Minibinder mutations against a Microbacterium SGNH hydrolase domain-containing protein

The site on this SGNH hydrolase domain-containing protein from Microbacterium posed a mixed chemical problem. Its strands presented backbone groups needing hydrogen-bond partners, while strands and helices together offered a hydrophobic surface bordered by charges. A 64-residue minibinder had to accommodate all three. Every structure and change in binding described here was computed, and none was measured.

Target sequence: MALETFFKGACPWSTTPLATGGSFGTACSDWRAGVADELAAREFDVVFTAAISNTPYSAAGFESPHAAAVAGYQEAWATMTDRGIPVVTVIDNPGWETDPNKCLRTRDAIECEGLRTDVLTANDPLRDAADGASNVTLLDFTDVYCNDDTCPAVVGGANVYRDQDHLTVTFVDSLAPQYVEAIQEAMASRGN

Starting binder: MNRITIELTEDGVEVKPFDDDDDPDLSEFVKKLVIFAKLLYKVYGDDFKVVIVFDDENFIFAIK

Computed backbone of the complex, before any changes:
């Protein structure tokens, strides 16, 4: 079994240019071209992709930055789905303004929670992008992280966050069965 | 280009880092990737090929 990982901080896999531009915008564009070449040259059974929910996209030629984000994800994913290779993507995890572990050091775990509206992006563009795309599976673990109104720092007896926006290894390990199910669903939906 | 390759066989796990500009939390990131790779290997075996493309070295399927 082979698992290839291509990553660049703040540079999502998309065809839409970043609003920031400059030398980072050029570096992101060059990296995206390299990834496209690697993907085109190889055979994969599935593509997994993730993106932060608040990437600042250029809205040039679009009704909004949201519409630009959606189009860029769909266009990138189509380069693989047009080959009959399924794409699996995932809604971004909660992000905190203050490290929730500061609360855990000084208060009971039941007191350490954030409001859904404070820690979640209201309209992650991956949702609309996946909804309008063929052979794409959207994973949404929001209800694993959060109750109806709040997102606790401890779930199922495990510390969820190692800082403001990164998950602990322990919590990631607890999600393993749900990842397997998503991959199996994506593989069952292949057009081969 | 930032790239990590994980190969699993019945004999073990091989990890090949590509980019020396890695986050100081690289050990945590690699641990999460190995968990995911082992899970897939258990289900699909030797002939399964997966690619991951993302924009945060700490995030993979809620592995962030």
């Amino acid at each position: 079994m082979a698992l290839e990982t291509f990553f660049k901080g703040a540079c999502p896999w998309s065809t839409t240019p970043l609003a920031t531009g400059g030398s980072f915008g050029t570096a992101c564009s060059d990296w995206r071209a390299g990834v496209a070449d690697e993907l085109a040259a190889r055979e994969f059974d599935v593509v997994f992709t993730a993106a932060i929910s608040n990437t600042p996209y250029s809205a040039a030629g679009f009704e909004s930055p949201h519409a630009a984000a959606v189009a860029g994800y769909q266009e990138a994913w189509a380069t693989m789905t047009d080959r009959g290779i399924p794409v699996v993507t995932v809604i971004d995890n909660p992000g905190w303004e203050t490290d929730p572990n500061k609360c855990l050091r000084t208060r009971d775990a039941i007191e350490c929670e954030g409001l859904r509206t404070d820690v979640l992006t209201a309209n992650d563009p991956l949702r609309d992008a996946a909804d309008g795309a063929s052979n794409v599976t959207l994973l949404d673990f929001t209800d694993v992280y959060c109750n109806d109104d709040t997102c606790p720092a401890v779930v199922g007896g495990a510390n969820v966050y190692r800082d403001q926006d990164h998950l602990t290894v322990t919590f990631v390990d607890s999600l393993a069965p749900q990842y397997v199910e998503a991959i199996q669903e994506a593989m069952a939906s292949r057009g081969n | 280009m930032n790239r990590i390759t994980i190969e699993l066989t019945e004999d073990g796990v091989e990890v090949k880092p590509f980019d020396d500009d890695d986050d100081p939390d690289l050990s945590e990131f690699v641990k999460k990737l190995v968990i995911f790779a082992k899970l897939l290997y258990k289900v699909y075996g030797d002939d399964f090929k997966v690619v991951i493309v993302f924009d945060d070295e700490n995030f993979i399927f809620a592995i962030k």

Each step mutated the parent sequence, meaning the best design up to that point, and was compared with it.

Step 1. A37V and I63V together reduced predicted binding. In the parent, binder Ala37 had grazed target Met1 and Leu3, and binder Ile63 had rested against target Tyr179. The variant could not be placed reliably, so its contacts were unknown and neither mutation could be singled out.

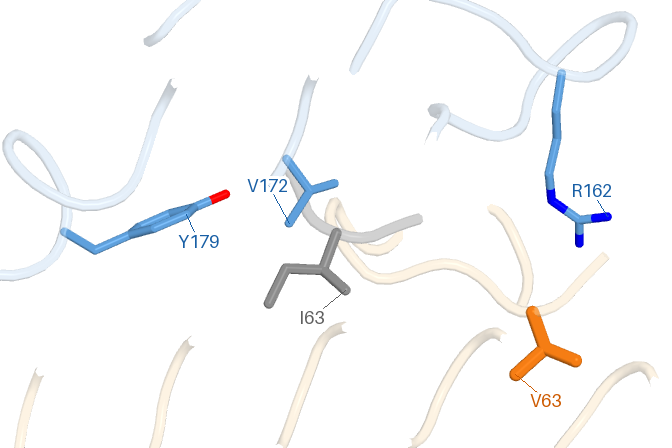
I63V overlaid on the parent's pose near target Arg162, Val172 and Tyr179, with the old side chain gray, the new one orange and target residues blue. Only one of the repeated predictions is pictured each time, with dashes for its possible hydrogen bonds; the discussion ignores those that don't recur across predictions.

Step 2. With T5S and K32L, predicted binding was greatly reduced. Binder Thr5, in the first strand, had hydrogen-bonded to target Glu4. Helical Lys32 had lain against target Val169 and Val172 and hydrogen-bonded to the Leu167 backbone, which a leucine side chain cannot do. That loss may have outweighed relief from repulsion by target Arg162, but no dependable pose emerged to show it.

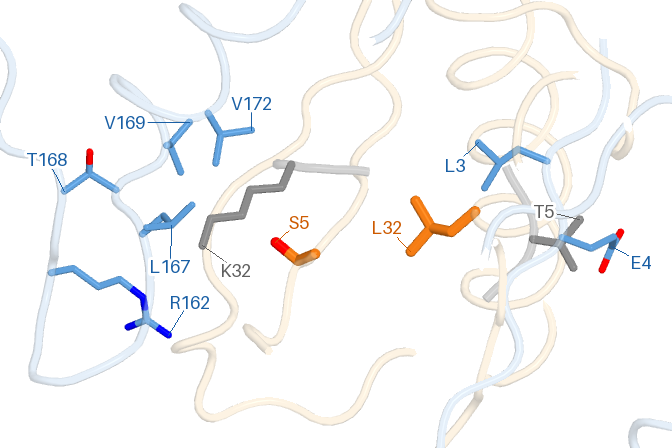
K32L and T5S overlaid on the parent's pose, near target Glu4, Arg162, Leu167 and Val169.

Step 3. I6V alone sharply reduced predicted binding. Binder Ile6 had paired with target Leu3 through its backbone, as valine also could. The variant's pose was uncertain, and the old contact did not explain why one carbon mattered.

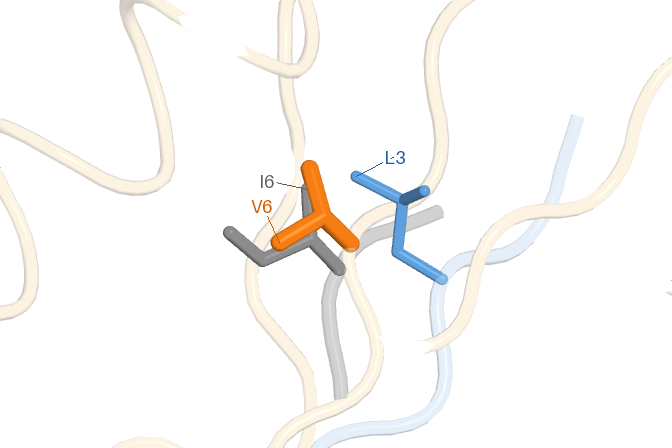
I6V beside target Leu3.

Step 4. I52V, I60L and F61P improved predicted binding, giving a new parent sequence. In the binder's third strand, Val52 kept isoleucine's packing on target Leu3, Thr5 and Phe48 and its backbone bonds to Glu4 and Phe6. Neither Leu60 nor Pro61 made lasting contact, although Phe61 had brushed target Val90 and Tyr179. Elsewhere, binder Ile6 and Ala37 gained packing on target Leu3. A subtle reseating was possible, but no single mutation could be credited.

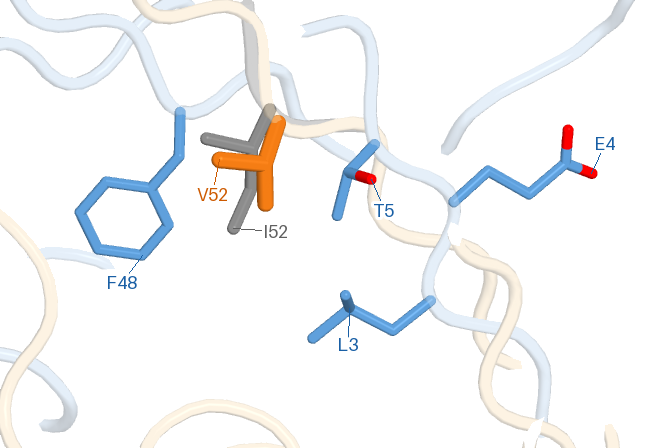
I52V among target Leu3, Glu4, Thr5 and Phe48.

Step 5. After E57M and P61Y, predicted binding was essentially unchanged. Binder residue 57 traded packing on target His166 for Phe7, and Tyr61 only skimmed target Val172. These loop positions appeared tolerant, though opposing effects could have cancelled. The parent was retained.

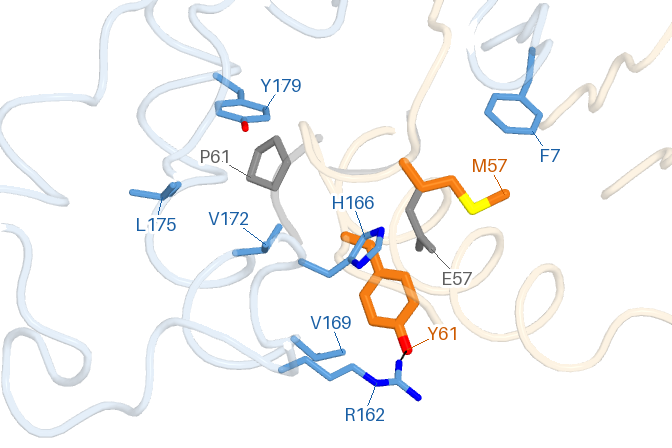
E57M and P61Y near target Phe7, His166 and Val172.

Step 6. The single mutation D55E improved predicted binding and was carried forward. Like aspartate, this binder loop residue lay against target Ala10, Cys11, Pro12 and Ile52 and hydrogen-bonded to the Ile52 backbone. Its own backbone bond moved from target Ala10 to Ala50, and packing on Ala51 disappeared. The extra methylene perhaps let the loop settle more comfortably while keeping its polar contact.

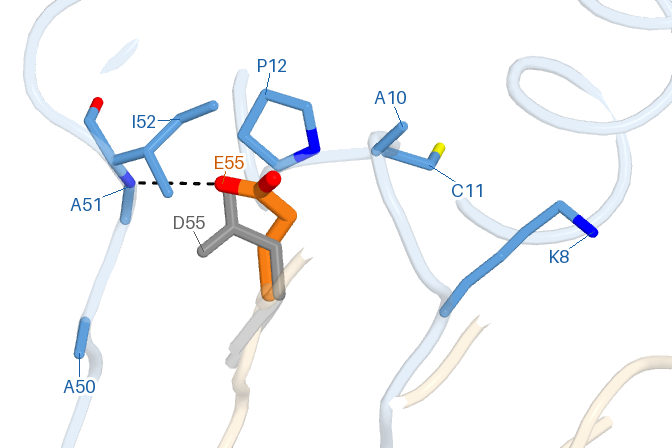
D55E beside target Ala10, Cys11, Pro12, Ala50 and Ile52.

Step 7. V50M with F54I greatly improved predicted binding, and both entered the parent sequence. Both lay in the binder's third strand and kept their backbone bonds. Valine had packed only on target Val46, whereas the longer Met50 also reached Leu3 and Ile183. Phenylalanine had touched target Ala50, and Ile54 added Phe48 and Thr49. Fuller hydrophobic packing plausibly drove the gain, despite a lost salt bridge between binder Asp25 and target Arg162, but the two contributions were not separated.

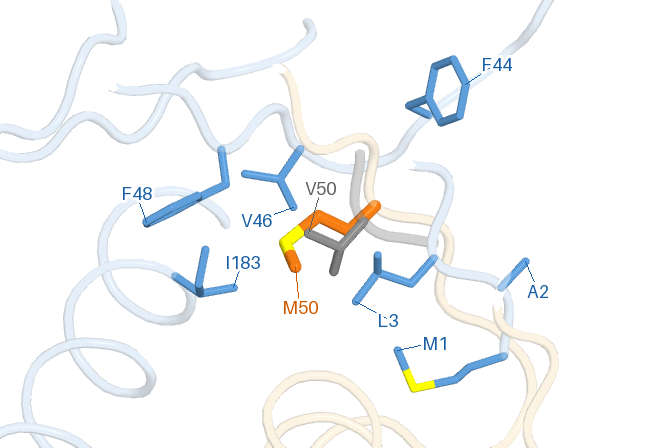
V50M among target Leu3, Val46, Phe48 and Ile183.

Step 8. V43T left predicted binding much reduced. This binder helix position still touched target Gln184, but nearby Tyr44 lost contact with target Met187. Replacing a methyl with a hydroxyl may have unsettled the helix's largely nonpolar face.

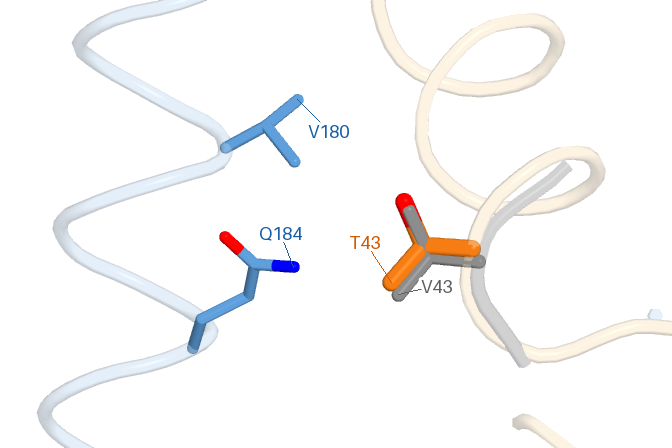
V43T near target Val180 and Gln184.

Step 9. When R3K was combined with E55D, predicted binding was strongly reduced. Binder Lys3 retained arginine's salt bridges to target Glu4 and Glu38. Asp55 regained its earlier contacts, including the backbone bond to target Ala10, while binder Asn2 and Ile4 lost contacts with target Phe7. The result agreed with the preference for glutamate in step 6, although lysine might also have contributed.

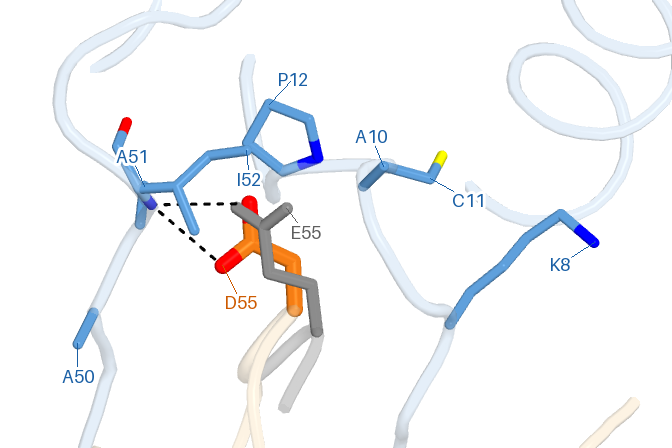
E55D beside target Ala10, Pro12, Ala51 and Ile52.

Step 10. Y44F reduced predicted binding. On the binder helix, tyrosine had packed on target Met187, and phenylalanine additionally touched Val180, Ile183 and Gln184. However, binder Phe36 lost its packing on target Phe48 and Ile183. Removing the hydroxyl may have shifted the helix, gaining contact in one place at another's expense.

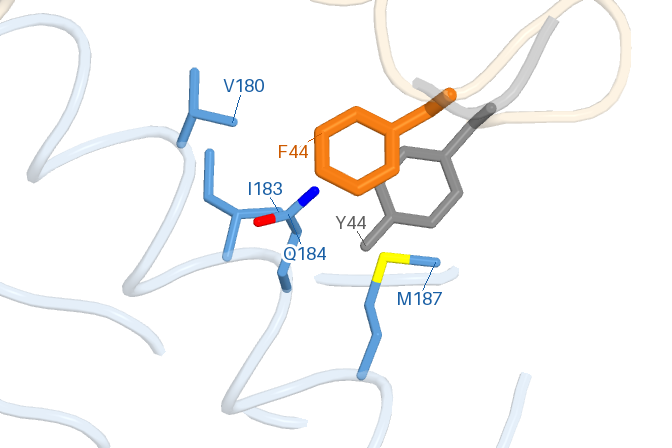
Y44F near target Val180, Ile183, Gln184 and Met187.

Step 11. L8V, V51L and E55Y brought a large reduction in predicted binding. Binder Val8 added packing on target Met1, while Leu51 lost valine's contact with target Glu4 but kept Phe6, Leu39, Phe44 and Val47. Tyr55 spread over the target loop at Ala10 to Pro12, without glutamate's hydrogen bond to the Ile52 backbone. That loss or a poorer fit at position 51 could have been responsible.

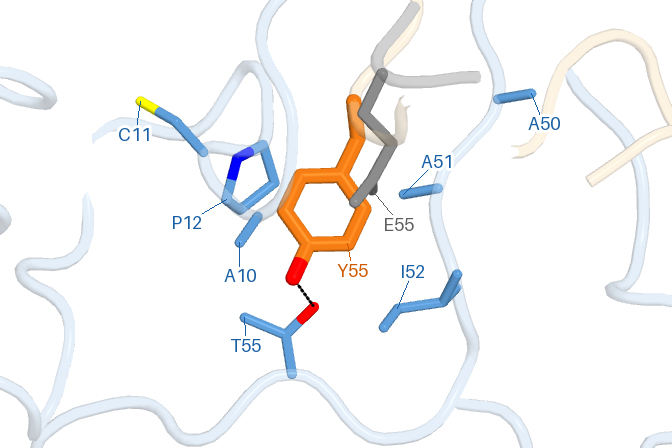
E55Y against target Ala10, Cys11, Pro12 and Ile52.

Step 12. E7R and F29V left predicted binding about the same, so the parent stood. Binder Glu7 had scarcely met target Met1, whereas Arg7 formed a salt bridge with target Glu4. Helical Val29 touched target Phe7, as phenylalanine had. The new charge pair brought no evident net benefit, possibly because binder Asn2 and Ile4 lost packing on target Phe7.

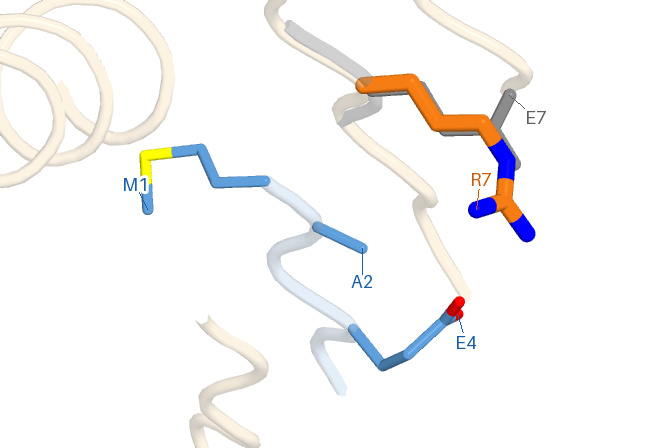
E7R near target Met1, Ala2 and Glu4.

Step 13. With A62G, predicted binding was markedly reduced. In the binder's terminal loop, alanine had packed on target Val169 and Val172, while glycine instead made a backbone hydrogen bond to target Asp173. This probably did not repay the lost methyl contact and greater flexibility.

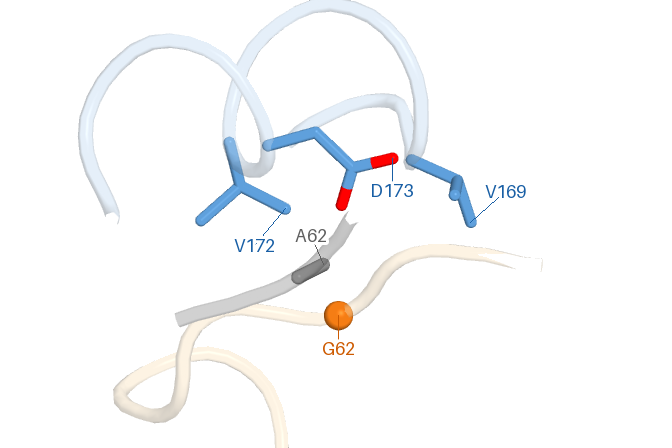
A62G near target Val169, Val172 and Asp173.

Step 14. D22Y, G45W and D56N together heavily reduced predicted binding. Binder position 22 stayed clear of the target. Gly45 had only grazed target Met1, whereas tryptophan engaged Met1, Val180 and Ile183. Asn56 exchanged aspartate's hydrogen bond to target His166 for one to Asp92 and packed on Ala51 and Ile52. These added contacts did not explain the decline, though replacing a loop glycine can strain a turn.

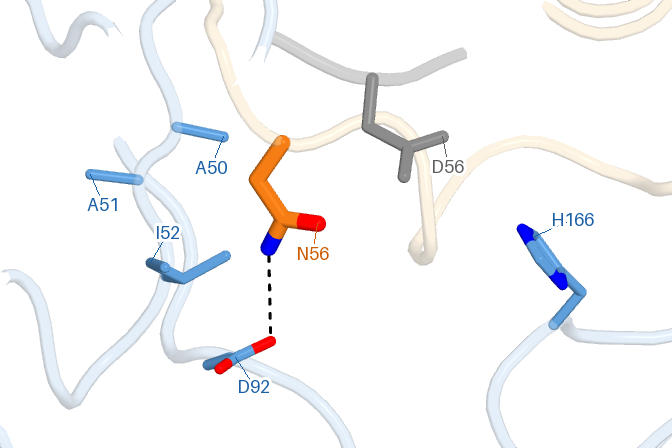
D56N among target Ala51, Ile52, Asp92 and His166.

Step 15. For R3Y, A37L and L60F, predicted binding was greatly reduced. Binder Tyr3 kept packing on target Phe6 but gave up arginine's salt bridges to Glu4 and Glu38. Leu37 still touched target Met1, and residue 60 moved from target Phe48 to Val172 and Tyr179. The lost charge pairs were a plausible cause, but the three mutations were not isolated.

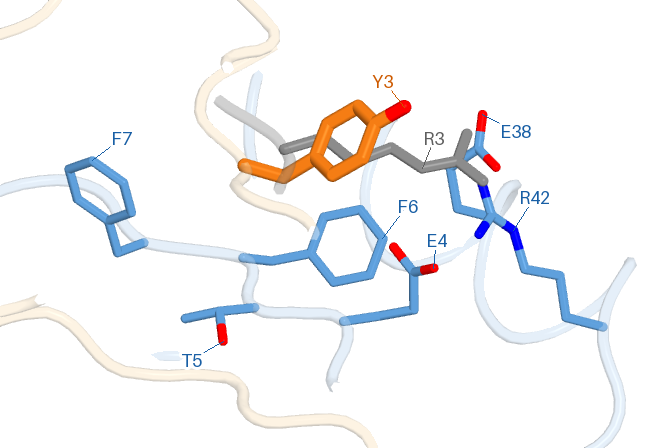
R3Y near target Glu4, Phe6, Glu38 and Arg42.

The best design was the parent sequence from step 7, carrying V50M, I52V, F54I, D55E, I60L and F61P. Its interface was modelled confidently, and its predicted binding was greatly improved over the start.

Final binder: MNRITIELTEDGVEVKPFDDDDDPDLSEFVKKLVIFAKLLYKVYGDDFKMVVVIEDENFLPAIK

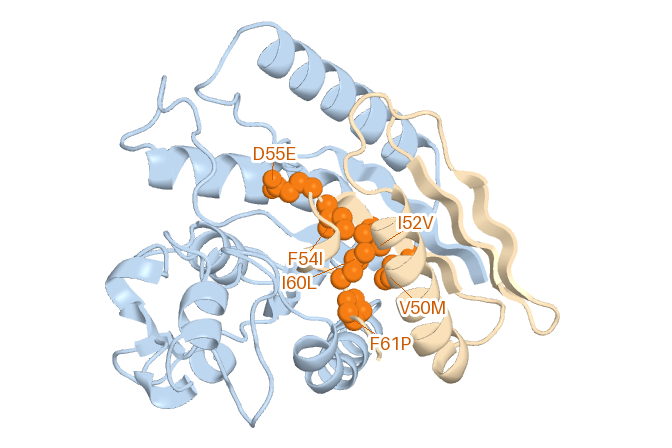
The final complex, with the target pale blue, the binder pale orange and side chains differing from the start as orange spheres.

The predictions favored a binder whose first and third strands paired with the target backbone around Met1 to Lys8 and Asp45 to Phe48. Hydrophobic side chains at binder positions 50 to 54 carried much of the interface, with Met50 and Ile54 the preferred pair against target Leu3, Val46, Phe48 and Ile183. Single mutations supported keeping binder Ile6, nonpolar Val43, Tyr44 with its hydroxyl and Ala62, and choosing glutamate over aspartate at 55. Arg3, facing target Glu4 and Glu38, and a small residue at 37 had weaker support, having been changed only in combinations. The predictions argued against trimming side chains at 6 or 62, adding polarity at 43, or assuming that more aromatic contact would help.